Interviewer: The target is a BlaI/MecI/CopY family transcriptional regulator from Faecalicoccus: MKIKLLTKRQNEVMSVLWNSESPLSANQICDKDEDLNMNTVQQVLRTLLKIQFIKIEDIGYSNTVLTRLYSPVVKQTEYLQFLLGNTSTFDLTSSLIDHNKNLDELKQLQVLIEKKCKELEE

The starting design is a 68-residue minibinder: SEEREEREKRRAIALSKRFMELADEIRELEGRGDYRRAAIVEQEFNAVRKEFVALGNLYWDDVAPEIQ

Predicted complex (target, then binder):
């Protein structure tokens, strides 16, 4: 199994599943995120099954209706670790700096960068 | 092959029916207070559930319509 970059909608569904303590049905996933409709959720779940990010952990049965209950196969920590290995360190670092509004923290980062630059010039 | 797929499909359908039968039986036994028999049935139910989860996912379109 090889971890891949997720689309925006795939990430949204995975986030719901990663934050859940139990397997969820497609309906339950829709209920937890207002921006997701059932058609999108079902298409995303089909893809996430195919790329082995999720599995059907159980089948629910209530009022004569069977439903599939999904759970993550790829852990959130595993996906984040993949992102660090696949995303350019420069792009990630630049984005984190761009969104950082703490001047003191930015000055500390500047010192660290200067120290590393001097080290490499030797 | 087509033969293996047809056998697996029929197995999945049989498992879905057995799964629902056992679930209903457990609910009925518990409803009348027969928890000892319910626990015995639950052993078979858990085994059926495991196989059904594995196989029923592959043939969901065939097992879901049958219960409607």
């Amino acid at each position: 199994m090889k971890i891949k970059l997720l689309t925006k909608r795939q990430n949204e569904v995975m986030s719901v599943l990663w934050n859940s303590e139990s397997p969820l049905s497609a309906n339950q996933i829709c209920d937890k995120d207002e921006d997701l409709n059932m058609n999108t959720v079902q298409q995303v779940l089909r893809t996430l099954l195919k790329i082995q990010f999720i599995k059907i952990e159980d089948i629910g049965y209530s009022n004569t209706v069977l439903t599939r209950l999904y759970s993550p196969v790829v852990k959130q920590t595993e996906y984040l670790q993949f992102l660090l290995g696949n995303t350019s360190t420069f792009d990630l670092t630049s984005s984190l700096i761009d969104h950082n509004k703490n001047l003191d923290e930015l000055k500390q980062l500047q010192v660290l960068i200067e120290k590393k630059c001097k080290e490499l010039e030797e | 092959s087509e033969e293996r797929e047809e056998r697996e499909k029929r197995r999945a359908i049989a498992l879905s029916k057995r799964f629902m039968e056992l679930a209903d039986e457990i609910r009925e036994l518990e409803g009348r207070g027969d928890y000892r028999r319910a626990a015995i049935v639950e052993q078979e139910f858990n085994a059926v559930r495991k196989e059904f989860v594995a196989l029923g996912n592959l043939y969901w379109d065939d097992v879901a319509p049958e219960i409607q």

How does it sit?

Designer: Two binder helices lie against the target's strands. From the first, Phe19 and Met20 cover target Tyr61 and Leu66. From the second, Phe52, Val53, Asn57 and Trp60 spread over a patch including target Ile56, Ile59 and Leu66. Structures and binding changes alike come from computer predictions, not measurements.

Interviewer: R49Y replaces the binder's salt bridge to target Asp58. Is it beneficial, detrimental or neutral?

Designer: Detrimental, by prediction. The design has no reliable pose. Tyrosine lacks arginine's positive charge, which probably matters beside this acidic residue.

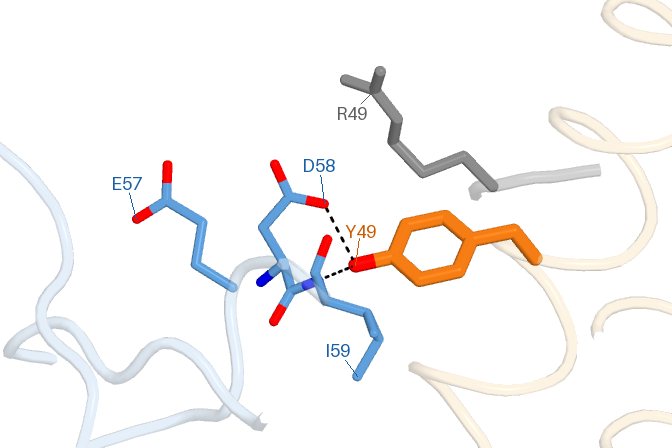
R49Y beside target Glu57, Asp58 and Ile59, with the old side chain gray, the new one orange and target residues blue. These views use one predicted model apiece and draw its polar contacts as dashes; some don't hold up in repeat predictions, and the text doesn't count them.

Interviewer: Binder Asp24 grazes target Tyr61. True or false: D24R binds about as well as the baseline?

Designer: True, as modelled. Arginine finds no lasting partner, and binder Ala23 leaves Tyr61. Elsewhere, binder Asp61 forms a salt bridge with target Arg68, and binder Ile67 engages target Thr67 and Arg68. These changes may cancel out. The starting design remains the baseline.

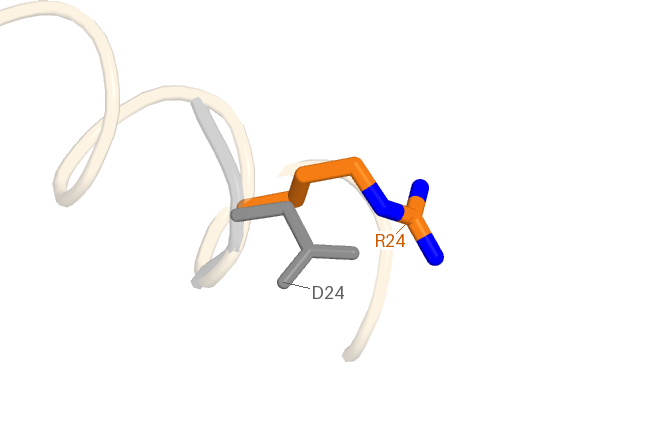
D24R, with the old binder laid onto the new pose and no target residue near enough to draw.

Interviewer: Binder Met20 rests on target Tyr61 and Leu66. Does M20L damage the interface?

Designer: No, predicted binding holds, though the swap isn't kept. Leucine only brushes Leu66, and the surrounding contacts shift as they do with D24R. A similarly sized hydrophobic side chain seems an adequate substitute.

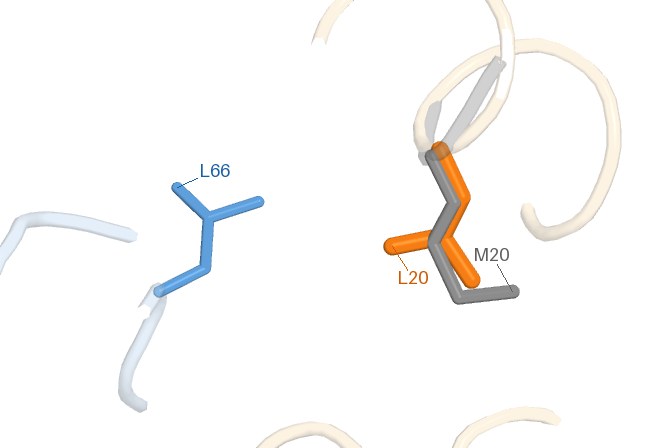
M20L near target Leu66, with the old binder laid onto the new pose.

Interviewer: How would you label M20D, at that same contact with Tyr61 and Leu66?

Designer: Detrimental in the prediction, with no dependable pose. Aspartate would put a charge against nonpolar surface, and shedding its surrounding water is probably too costly.

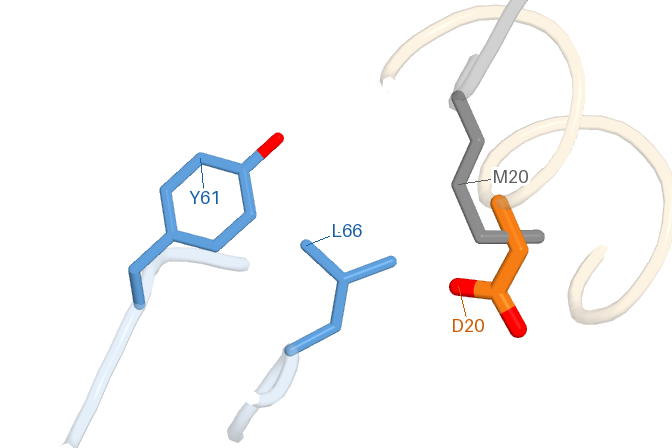
M20D beside target Tyr61 and Leu66.

Interviewer: D24F puts a ring where the binder's aspartate skims target Tyr61. I claim it matches the baseline. True?

Designer: False; it's expected to bind worse. One might imagine the rings stacking, but no convincing pose emerges. This position may prefer a polar side chain.

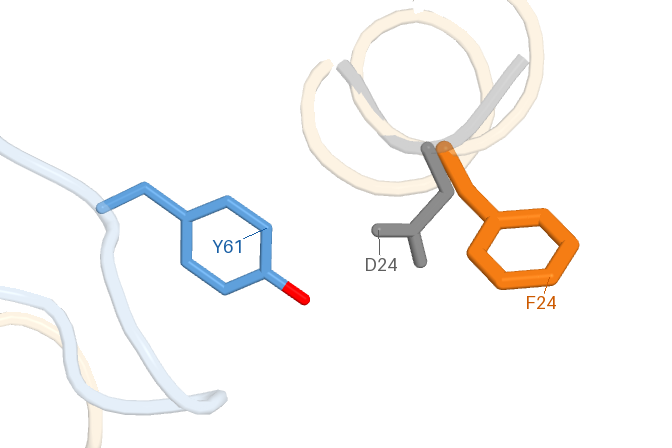
D24F near target Tyr61, with the variant laid onto the earlier design's pose.

Interviewer: Does D24I, at the same light contact, harm the interface?

Designer: Yes, predicted binding suffers, and the pose is again uncertain. Since arginine is tolerated, losing the negative charge can't be the whole explanation. Hydrophobic side chains seem ill suited to this edge of the interface.

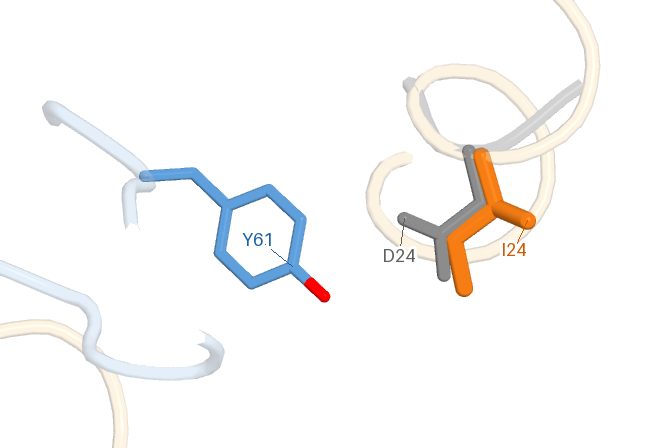
D24I near target Tyr61, with the variant laid onto the earlier design's pose.

Interviewer: Gly56, in the binder's second helix, has no regular contact with the target. Which label fits G56A?

Designer: Beneficial, with a large predicted gain, so this becomes the baseline. Alanine only just reaches target Ile56. Binder Trp60 now lies against target Arg46 and Leu49, and trades its packing on Arg68 for a backbone hydrogen bond, while binder Val53 leaves target Ile59. Alanine favors a helix more than glycine does, so it may steady this stretch and help seat its neighbors.

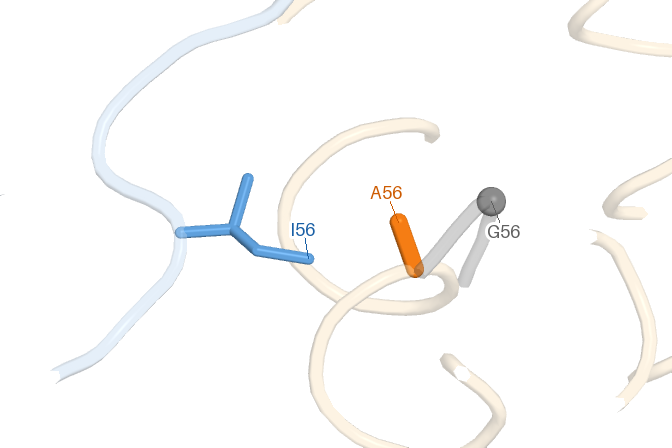
G56A beside target Ile56.

Interviewer: Binder Ser16 lightly touches target Leu66. True or false: S16Q binds about as well as the new baseline?

Designer: False; it's predicted to bind far worse. Glutamine makes no stable contact, and binder Phe19, Met20 and Asp24 all lose interactions with target Tyr61. The second helix picks up contacts with target Ile56 and Ile59, apparently without compensating. The longer polar side chain may crowd the first helix out of place.

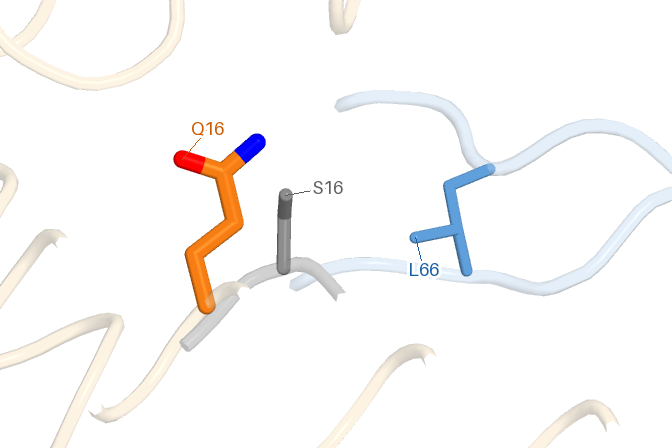
S16Q near target Leu66.

Interviewer: Binder Phe52 sits on target Ile59 and Leu66. Would F52R hurt?

Designer: Yes, computed binding falls sharply, and no trustworthy pose remains. Those hydrocarbon side chains suit a phenyl ring and offer nothing to balance arginine's charge.

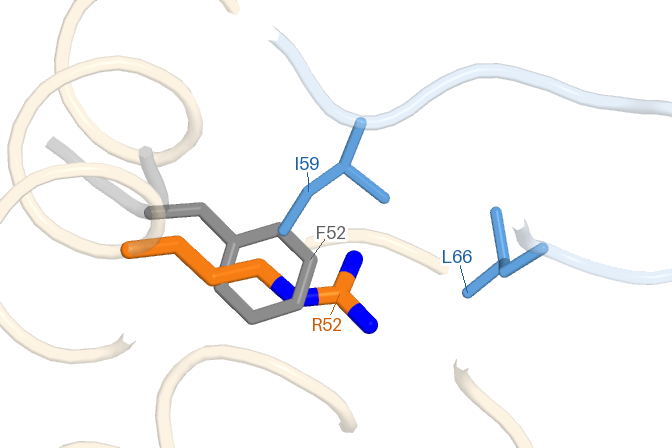
F52R beside target Ile59 and Leu66.

Interviewer: In this baseline, binder Arg49 is only just in contact with target Asp58. What label does R49Q get?

Designer: Strongly detrimental, the prediction says, even though glutamine forms a hydrogen bond to Asp58. The contacts alone don't explain that. Both tyrosine and glutamine remove a positive charge near target Glu57 and Asp58, so longer-range attraction may be what counts.

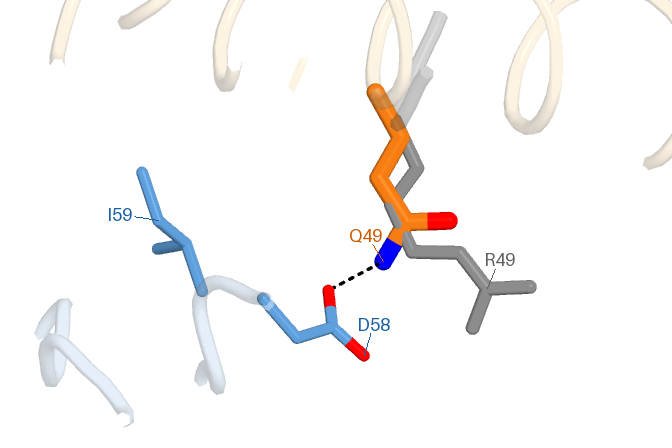
R49Q beside target Asp58 and Ile59.

Interviewer: Binder Asn57 lies against target Ile56 and hydrogen-bonds to its backbone. Is it true that N57M and the baseline bind about equally?

Designer: True, in the model. Methionine gives up the hydrogen bond but packs against target Leu49, Lys55 and Ile56. Binder Trp60 shifts from target Arg46 and Leu49 toward Ile59 and Leu66. It looks like an even trade of polar bonding for packing, and Asn57 stays.

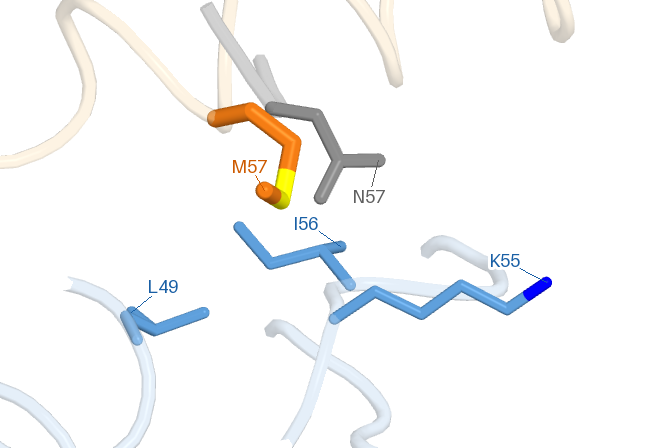
N57M among target Leu49, Lys55 and Ile56.

Interviewer: Binder Asp24 now both packs against target Tyr61 and hydrogen-bonds to it. Does D24W damage the interface?

Designer: Yes, predicted binding suffers badly. Tryptophan finds no steady partner, binder Phe19 and Met20 come off Tyr61, and binder Trp60 loses its backbone hydrogen bond with target Arg68. As with phenylalanine and isoleucine, a hydrophobic group here seems to unsettle the fit.

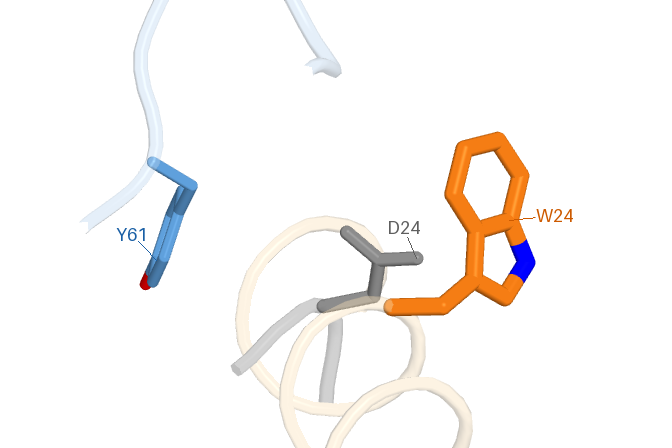
D24W near target Tyr61.

Interviewer: S16A changes the binder serine that brushes target Leu66. Beneficial, detrimental or neutral?

Designer: Beneficial, by a wide predicted margin, and it joins G56A in the baseline. Alanine still only brushes Leu66. Binder Val53 gains packing on target Ile56 and Ile59, while binder Trp60 leaves target Arg46 and Leu49 and exchanges its backbone hydrogen bond for packing on Arg68. The local contact explains little. Given glutamine's result, I infer that the site favors something small, nonpolar and good at forming a helix.

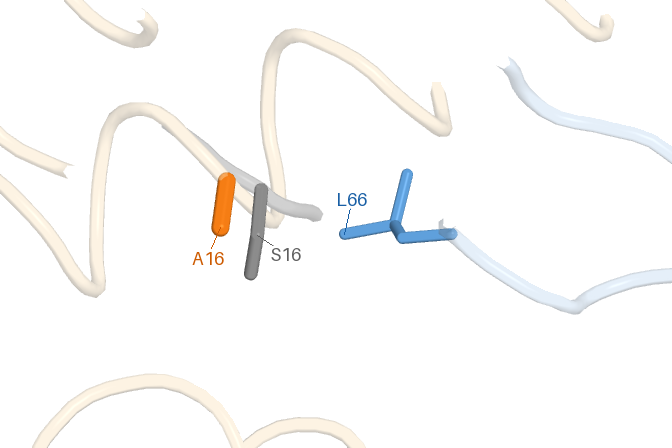
S16A beside target Leu66.

Interviewer: Binder Met20 still covers target Tyr61 and Leu66. My claim is that M20Y leaves binding about the same. True or false?

Designer: False; the modelled binding is much worse. Tyrosine keeps both partners, adds target Val65 and hydrogen-bonds to the backbone of Leu66. But binder Asp24 loses its packing on Tyr61, and binder Ile67 leaves Leu66. The rigid ring may gain its contacts at its neighbors' expense, where methionine or leucine fits more easily.

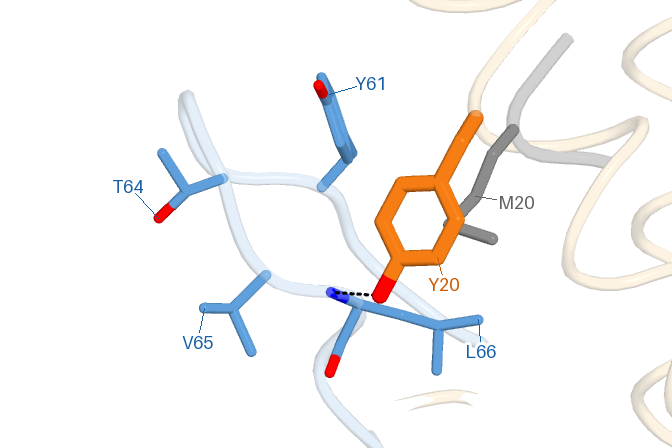
M20Y among target Tyr61, Thr64, Val65 and Leu66.

Interviewer: Is F52Q damaging, given that the binder's phenylalanine lies across target Ile59 and Leu66?

Designer: Yes, the expected loss is large. Glutamine scarcely reaches either residue, binder Val53 loses target Ile56 and Ile59, and binder Trp60 swings from target Arg68 toward Leu49 and Lys50. Charged and neutral polar replacements both fare poorly, which suggests that the ring's hydrophobic bulk anchors this helix.

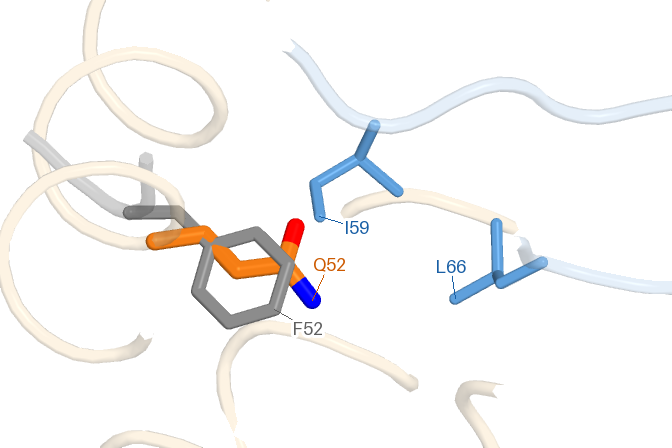
F52Q beside target Ile59 and Leu66.

Interviewer: Binder Val53 nestles against target Ile56, Asp58 and Ile59. How do you label V53L?

Designer: Detrimental, as computed. Leucine retains Asp58 and Ile59 but touches target Glu57 in place of Ile56. Its extra length seems to exchange a hydrophobic partner for a less suitable acidic one.

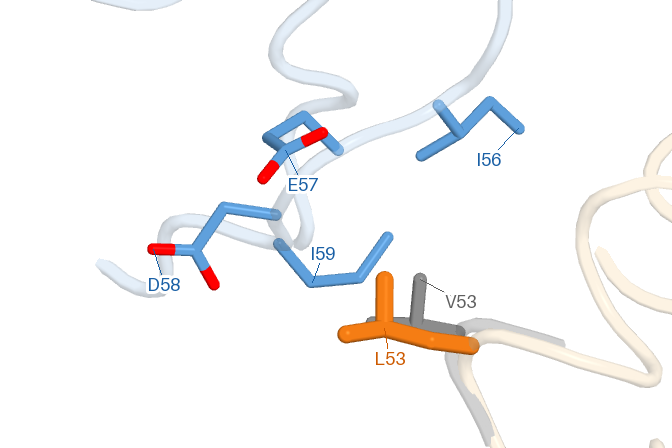
V53L along target Ile56, Glu57, Asp58 and Ile59.

Interviewer: Gln43, in the binder's second helix, has no persistent target contact. True or false: Q43R and the baseline bind about equally?

Designer: True, according to the prediction. Arginine makes no lasting contact either, so the position probably lies outside the interface. The swap isn't carried forward.

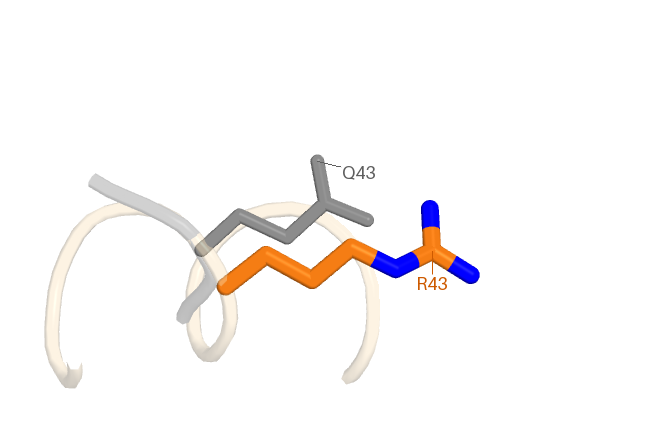
Q43R, with no target residue close enough to draw.

Interviewer: Which design is best overall?

Designer: S16A+G56A, which has a confidently modelled interface and is predicted to bind far better than the start. Its sequence is: SEEREEREKRRAIALAKRFMELADEIRELEGRGDYRRAAIVEQEFNAVRKEFVALANLYWDDVAPEIQ

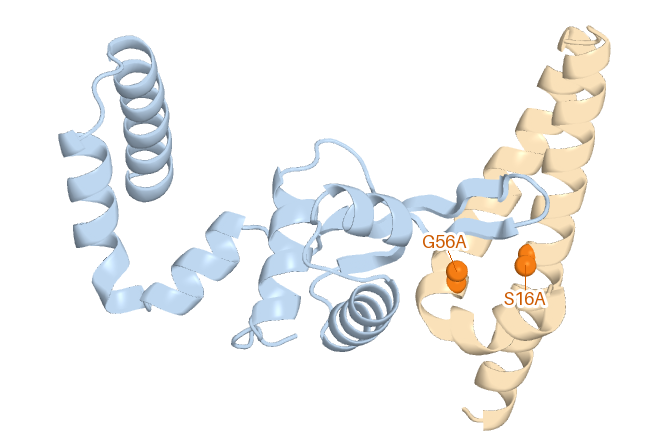
The final complex, with the target pale blue, the binder pale orange and the side chains that differ from the start as orange spheres.

Interviewer: So what does this target want from a binder?

Designer: The predictions favor close hydrophobic cover over target Ile56, Ile59, Tyr61 and Leu66. On the binder, that means Phe19 and Phe52, a medium-sized nonpolar residue at 20 and compact valine at 53, supported by Ala23 and Ile67. They also favor alanine at 16 and 56, where a small side chain hardly touches the target yet seems to help its neighbors settle.

Around that core, binder Asp24 hydrogen-bonds to target Tyr61, and binder Asn57 to the backbone of target Ile56, though methionine does about as well at 57. Binder Trp60 rests on target Arg68, and binder Asp61 pairs with target Arg46. Arginine is preferred at binder position 49, even without a steady salt bridge.

The predictions argue against polar residues at binder position 52, aspartate or tyrosine at 20, hydrophobic groups at 24, and longer side chains at 16 or 53. A new contact at the swapped residue is no guarantee of a gain, so check what happens to the packing around it.